# Reshaping a minibinder against PrgE

The target is PrgE, a protein from the Enterococcaceae. Its site spreads across several strands, their connecting loops and a short helix, mixing exposed aromatic side chains with polar groups. The binder is a 90-residue, three-helix design.

Target sequence: MKYTRPLQREEIKNEFSIGSHPATIKKVKNMFSKNTGAPMFRMLVTGENEEEATHYLVFGNSYTESNVNFLLASIEDNGVDIPDIDFGFNPETLNFLKGKAVYIEIKETEYNGSKQNSIDKFLNLKEFEESDTSTEDSSVYDGWED

Starting binder sequence: SEEEEIIEMMREELEMMKGELIPLERKLEEKEDSESEEVQDLMEIVYELKGMIYNLKNAIDQGEDIEELIVELNKIQKDLEKLKEKVEEL

In silico complex, binder last:
């Protein structure tokens, strides 16, 4: 092979590993879908080891309220009092979400050899503790000896 | 039950569509620095579809009305097929 001098290295983004993580909502940007006009928040979620994941909160259907409530429960379980505001596609919600600590569950999706890790759900504290158990000896569940 | 079978088929379809977005997103990312409004618009459709898949998956988990879930699934699938066609033309 002939030597070709590299001009620059590709930037490597740090993906979350599969499983449960504490994380922070670092950035939130409002946008509208050009396809449907649906209002959306694009959220950058970062981990303790500089992991990054992008999450999209799409508004405009009845299912969004339940998803927002799971997100808010995760924030509440990180020590935040949830304010009595109208949570939705508005500046108050956007400004509230910025900087908030959450618990997330990461799953891998695979398609034709392509793989991507993404946020599968936001966890409350009980769910996070149950999924983040690193040793089986520290739990009351002792079926692992078989 | 018939409803449980339909729900499982919907979960499988949502996972498939989530996967189909991976290569589409990567192809659009390769072209992102082109300053093309079409590439940027298509990327925003990827974002919307990811969010809609997330919403519908959680709605299924919460036992929402199956007829409404089917309608939403068909909307997502239709938009994904349009996205595939547009990305293929790039």
């Amino acid at each position: 092979m002939k030597y070709t001098r590299p001009l620059q290295r590709e930037e490597i983004k740090n993906e979350f590993s599969i499983g449960s993580h504490p994380a922070t909502i670092k950035k939130v940007k409002n946008m509208f879908s050009k396809n449907t006009g649906a209002p959306m928040f694009r959220m950058l979620v970062t981990g303790e080891n500089e992991e990054e994941a992008t999450h999209y909160l799409v508004f405009g259907n009845s299912y969004t309220e339940s998803n927002v409530n799971f997100l808010l429960a995760s924030i509440e379980d990180n020590g935040v009092d949830i304010p009595d505001i109208d949570f939705g596609f508005n500046p108050e919600t956007l400004n509230f979400l910025k900087g908030k600590a959450v618990y997330i569950e990461i799953k891998e999706t695979e398609y034709n050899g392509s793989k991507q890790n993404s946020i599968d759900k936001f966890l409350n504290l009980k769910e996070f503790e149950e999924s983040d158990t690193s040793t089986e000896d520290s739990s009351v569940y002792d079926g692992w000896e078989d | 039950s018939e409803e449980e079978e339909i729900i499982e088929m919907m979960r499988e379809e949502l996972e498939m569509m989530k996967g189909e977005l991976i290569p589409l997103e990567r192809k659009l990312e390769e072209k992102e620095d082109s300053e093309s409004e079409e590439v940027q618009d298509l990327m925003e459709i990827v974002y919307e579809l990811k969010g809609m898949i997330y919403n519908l998956k959680n709605a299924i988990d919460q036992g929402e009305d199956i007829e409404e879930l089917i309608v939403e699934l068909n909307k997502i699938q239709k938009d994904l097929e349009k996205l595939k066609e547009k990305v293929e033309e790039l």

The binder's first helix lies against target T109 to S118. Its second runs from the target's S33–T36 segment past Y56 to N67, and its third reaches target Y63 and N35. All structures and binding changes here are computed, with none measured in the lab. Substitutions are always in the binder, and each variant is made from and compared with the best design so far.

## 1. E15D

E15D makes no difference to predicted binding. The shorter aspartate gives up the first helix's hydrogen bond to target T109, and binder M16 comes off target Y111. Both contacts appear dispensable, and the starting design stays in place.

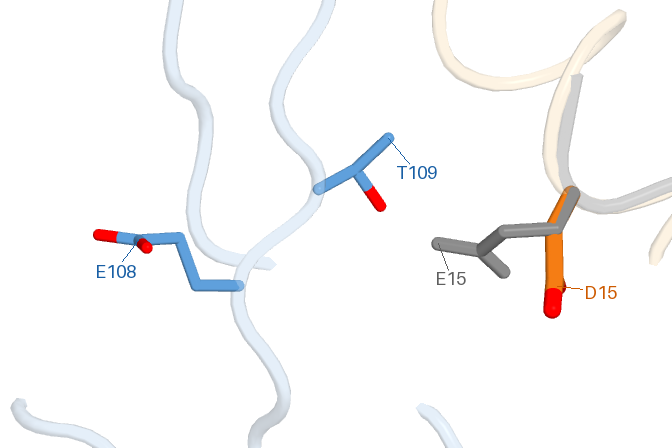
E15D near target E108 and T109, with the old side chain gray, the new one orange and the target's residues blue. Here and below, any dashes link polar atoms that lie close in one sampled model; some don't hold up in repeat predictions, and the text doesn't count them.

## 2. Y47V, Y54F and E64Q

This variant is predicted to lose much of its affinity. In the second helix, Y47 packs against target M31, R42 and Y56 and hydrogen-bonds to R42; valine keeps only Y56. F54, lacking the hydroxyl, trades target N67 for F122, while loop residue Q64 still meets target Y63. Either tyrosine replacement could be responsible.

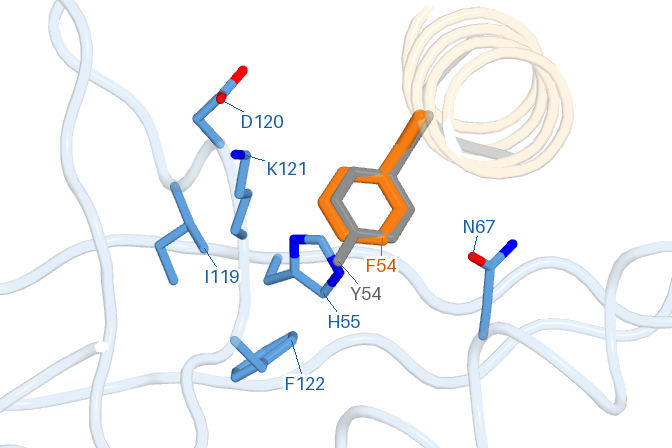
Y54F beside target H55, N67, D120, K121 and F122.

## 3. G19S, E68V and L69K

With G19S, E68V and L69K, modelled binding goes down sharply. Serine presses against target Y111 where glycine only skims it. In the third helix, V68 hardly reaches the target, and K69 abandons leucine's packing on target Y63. Binder Y47 also loses target M31 and R42, so the cause could lie in several places.

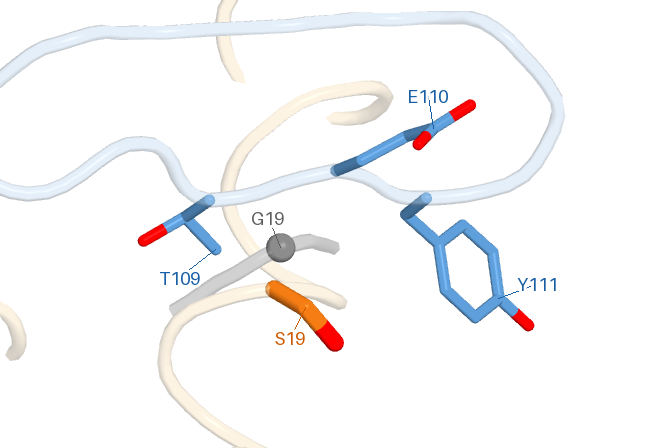
G19S beside target T109, E110 and Y111.

## 4. E15D, E44V and E72Q

After these substitutions, the binder is expected to bind about as before. D15 again lacks the bond to target T109, V44 loses glutamate's packing on target M31, and Q72 leaves target Y63. Binder D41's salt bridge to target K34 and Y47's hydrogen bond to target R42 also vanish, suggesting neither is essential.

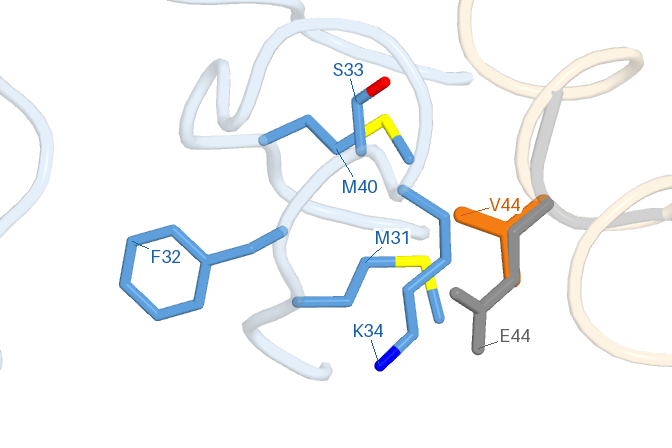
E44V beside target M31, F32, S33, K34 and M40.

## 5. E44A, Y47G and M52L

With these three, the modelled complex seems more tightly bound, and it becomes the best design so far. A44 and G47 shed the old packing on target M31, and G47 also gives up target R42 and most contact with Y56. L52 packs against target V58, which methionine only grazes, and binder E29 gains a salt bridge to target K13.

Removing bulk may let the second helix settle more comfortably, though no substitution can be credited alone. Evidently the design can do without tyrosine at 47.

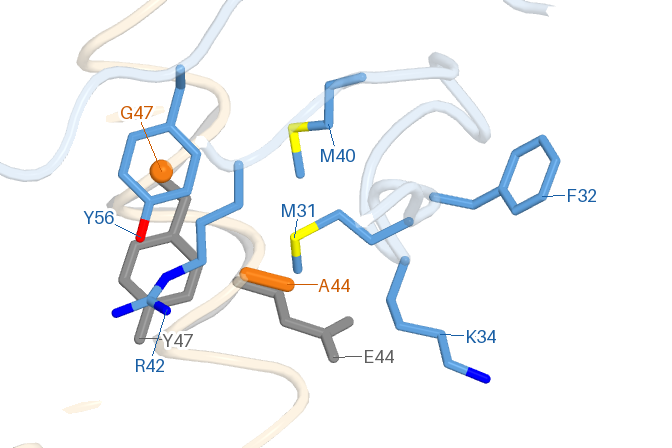
Y47G and E44A facing target M31, F32, M40, R42 and Y56.

## 6. E20L, Y54W and D79N

These substitutions leave predicted binding essentially unchanged. L20 still rests on target Y111, and N79 keeps the hydrogen bond to target N35. Tryptophan preserves tyrosine's contacts with target H55, N67 and D120, exchanges K121 for L57 and F122, and hydrogen-bonds to the D120 backbone. A larger ring with a polar group seems acceptable here.

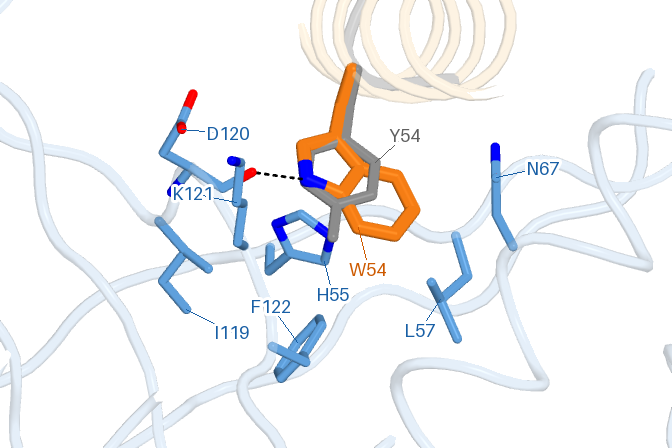
Y54W among target H55, L57, N67, D120 and F122.

## 7. E20M

The E20M variant is expected to keep about the same affinity. Methionine lies on target Y111 as glutamate and leucine do, so charge seems unimportant here. Binder E29's salt bridge to target K13 disappears at no evident cost.

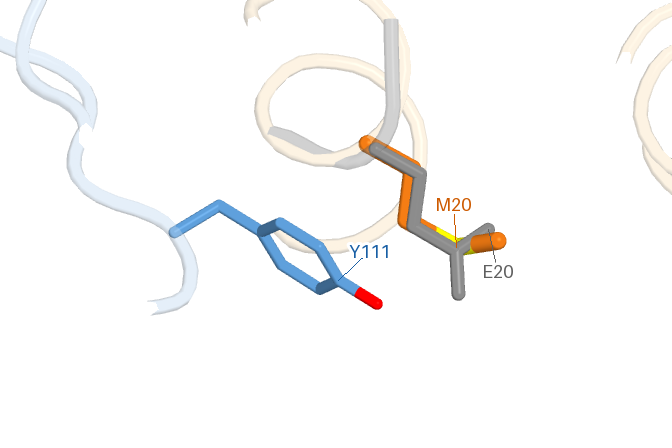
E20M beside target Y111.

## 8. G19I

For G19I, predicted binding goes down. Isoleucine packs against target T109 and Y111, which glycine only brushes, but binder E15 and K18 lose T109 and M16 loses Y111. The added side chain probably props the first helix away from the target, which would also fit the serine variant.

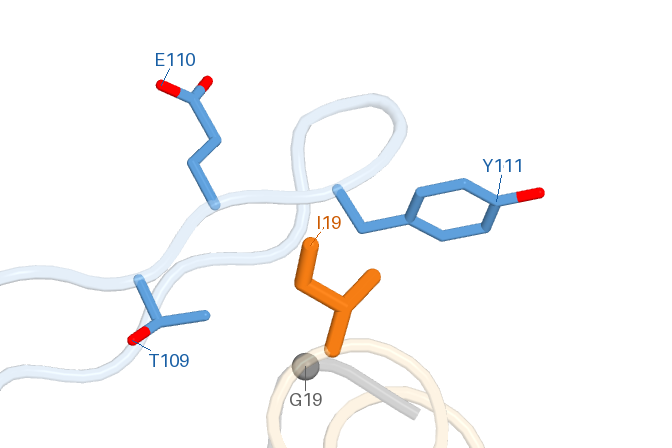
G19I against target T109, E110 and Y111.

## 9. E48F, Y54F and E72M

After these substitutions, the binder is predicted to bind far more loosely. The complex has no reliable arrangement, so new contacts cannot be read. E48 normally hydrogen-bonds to target S33 and T36, which phenylalanine cannot do. Y54 also loses its hydroxyl, while E72 only grazes target Y63 to begin with. Positions 48 and 54 are the likelier culprits.

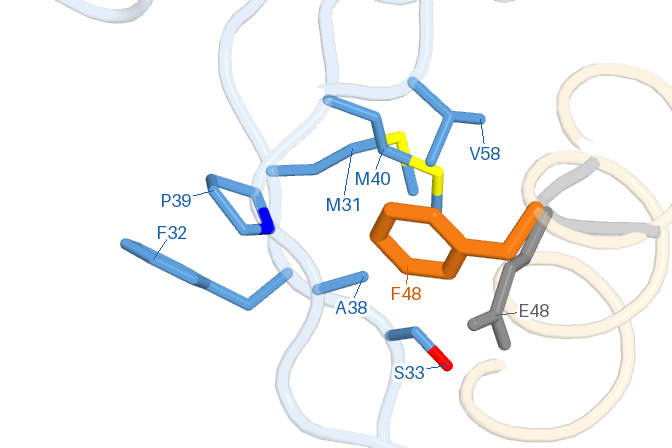
E48F laid onto the earlier design's pose, near target S33, A38, M40 and V58.

## 10. Y54S

With Y54S, the modelled complex seems much more loosely bound. Tyrosine packs among target H55, N67, D120 and K121, whereas serine scarcely reaches the first three. This lone substitution shows that position 54 matters, and suggests that a hydroxyl is little use without the ring.

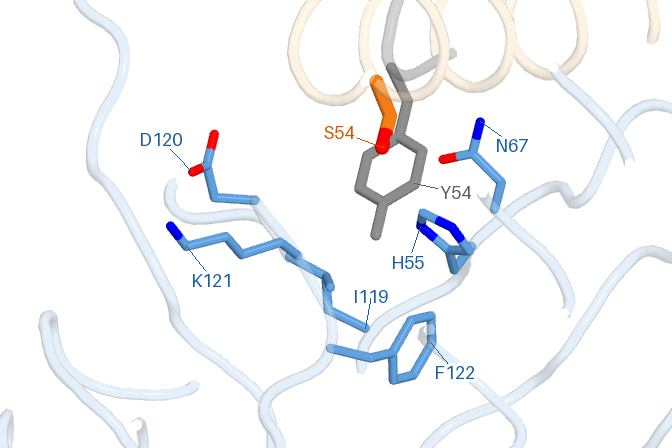
Y54S facing target H55, N67, D120 and K121.

## 11. E15Y, Y54K and N58Y

Together these make predicted binding far weaker. Y15 packs on target T109 and bonds to the E110 backbone. Y58 exchanges a hydrogen bond to target N67 for broader packing that includes F70 and K121. K54 bonds to the target's I119 backbone but retains only H55 of tyrosine's partners. Given the serine result, losing that ring is the likeliest cause.

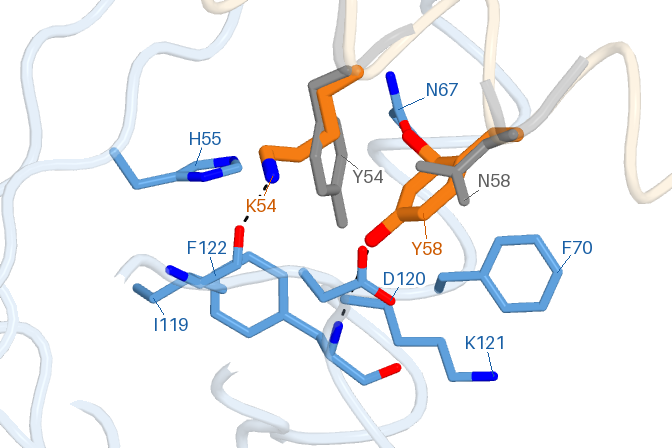
Y54K and N58Y near target H55, N67, F70, I119 and K121.

## 12. E20D, L52Q and L56Y

This variant is predicted to hold its affinity roughly level. D20 stays on target Y111, Q52 keeps target V58 while adding a hydrogen bond to N61, and binder Y56 packs on target Y63, which leucine hardly reaches. The additions bring no net gain, though position 52 apparently accepts a polar side chain.

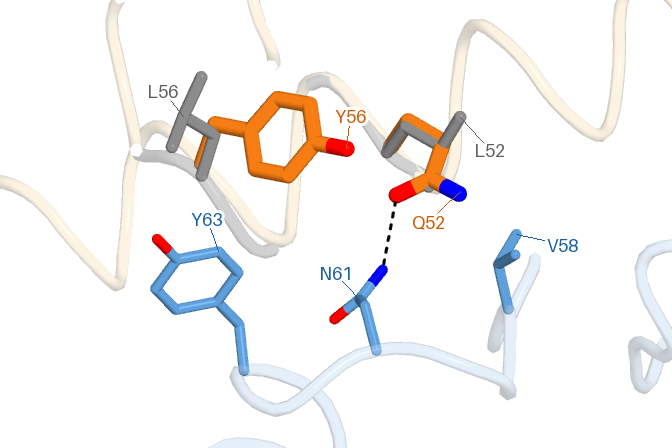
L52Q and L56Y beside target V58, N61 and Y63.

## 13. E64Q

For E64Q, computed binding stays put. Glutamine lies against target Y63 just as glutamate does, so this loop position seems not to need its charge. That points further toward the tyrosine replacements in variant 2.

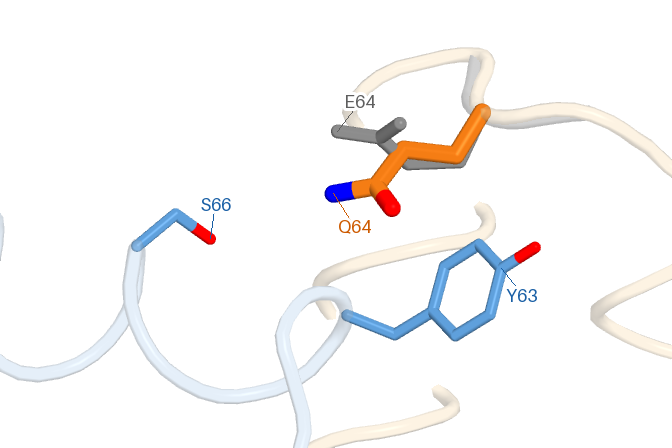
E64Q beside target Y63 and S66.

## 14. I45D

After I45D, the binder is predicted to bind tighter, and this is now the best design so far. Isoleucine, in the second helix, merely packs on target N35. Aspartate packs on target K34 and N35, hydrogen-bonds to both their backbones, and adds a bond to S33. The loop's backbone amides and the serine hydroxyl probably cradle the carboxylate, which a hydrocarbon cannot exploit.

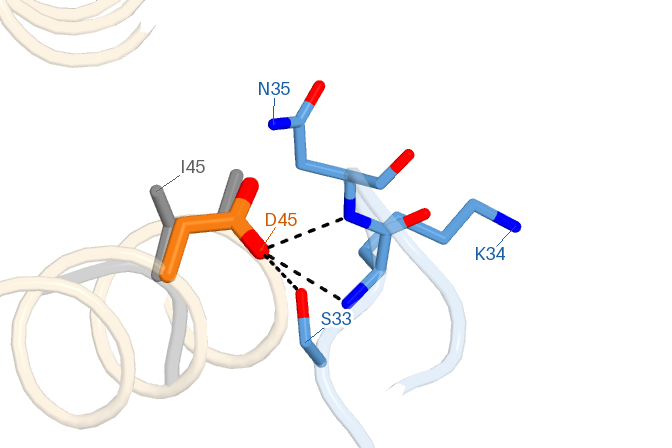
I45D against target S33, K34 and N35.

## 15. E64F

With E64F, the modelled complex seems about as tightly bound. Phenylalanine packs on target Y63 as glutamate does, and binder Q62 gains a hydrogen bond to target S66. Pairing the two rings offers no apparent advantage.

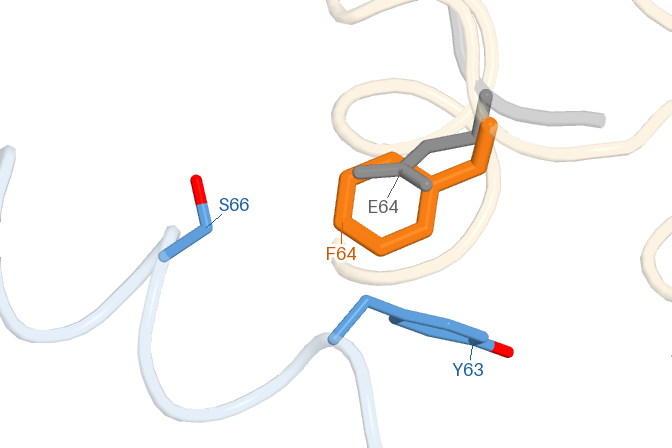
E64F beside target Y63 and S66.

## 16. N58A

N58A makes no appreciable difference to predicted binding. Alanine loses the second-helix hydrogen bond from this position to target N67, while binder Q62 picks up target S66. The lost bond is either minor or compensated.

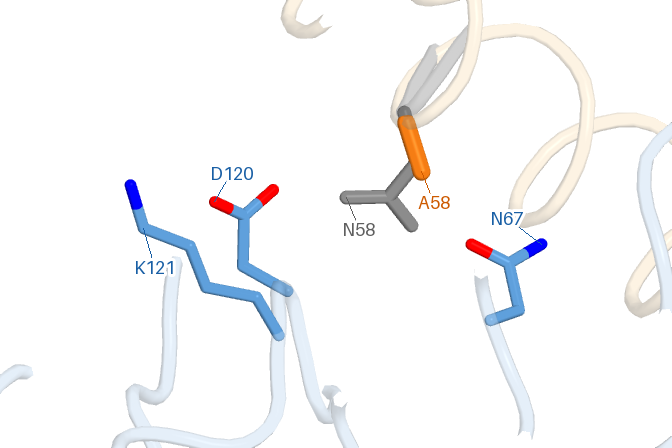
N58A near target N67, D120 and K121.

## 17. A44I

The A44I variant is expected to keep much the same affinity. Isoleucine packs against target M31 and M40, which alanine only skims, and binder E48 gains contact with target V58. There is room for bulk here, but filling it earns no clear benefit.

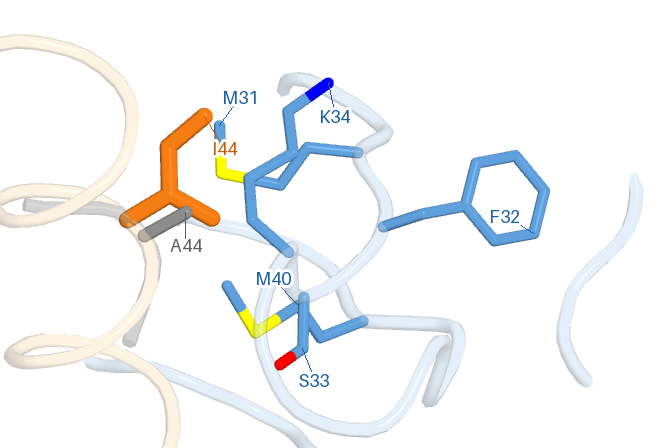
A44I beside target M31, F32, S33 and M40.

## What PrgE wants from a binder

The best design overall is variant 14, carrying E44A, Y47G, M52L and I45D. It has a confidently modelled interface and is predicted to bind far better than the start.

Final binder sequence: SEEEEIIEMMREELEMMKGELIPLERKLEEKEDSESEEVQDLMADVGELKGLIYNLKNAIDQGEDIEELIVELNKIQKDLEKLKEKVEEL

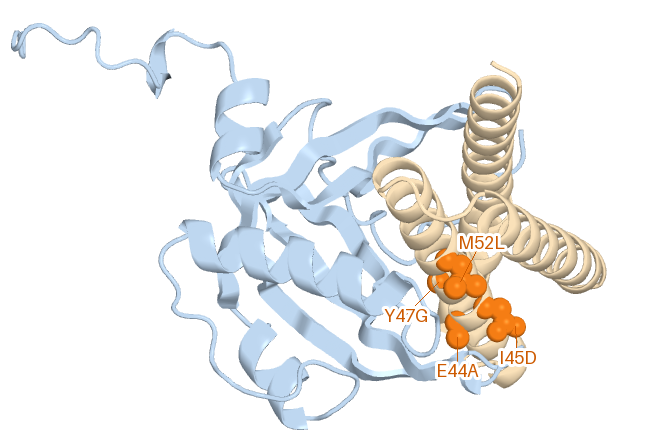
The final complex, with the target pale blue, the binder pale orange and the side chains that differ from the start as orange spheres.

The predictions favor an interface carried by the binder's second helix. Position 45 prefers aspartate to isoleucine against target S33–N35, and E48 is worth keeping for its bonds to target S33 and T36, although it is never changed alone. Position 54 wants a large aromatic with a polar group, tyrosine or tryptophan, among target H55, N67 and D120. Serine there fares badly, as do the combinations containing lysine or phenylalanine.

Glycine at 47 and leucine at 52 are favored as a set with A44, though 44 and 52 accept alternatives. Binder positions 15, 20 and 64 are permissive, and 58 tolerates alanine. The predictions argue against adding bulk at G19, where the first helix passes close to target T109 and Y111, and against assuming that extra contacts alone improve binding.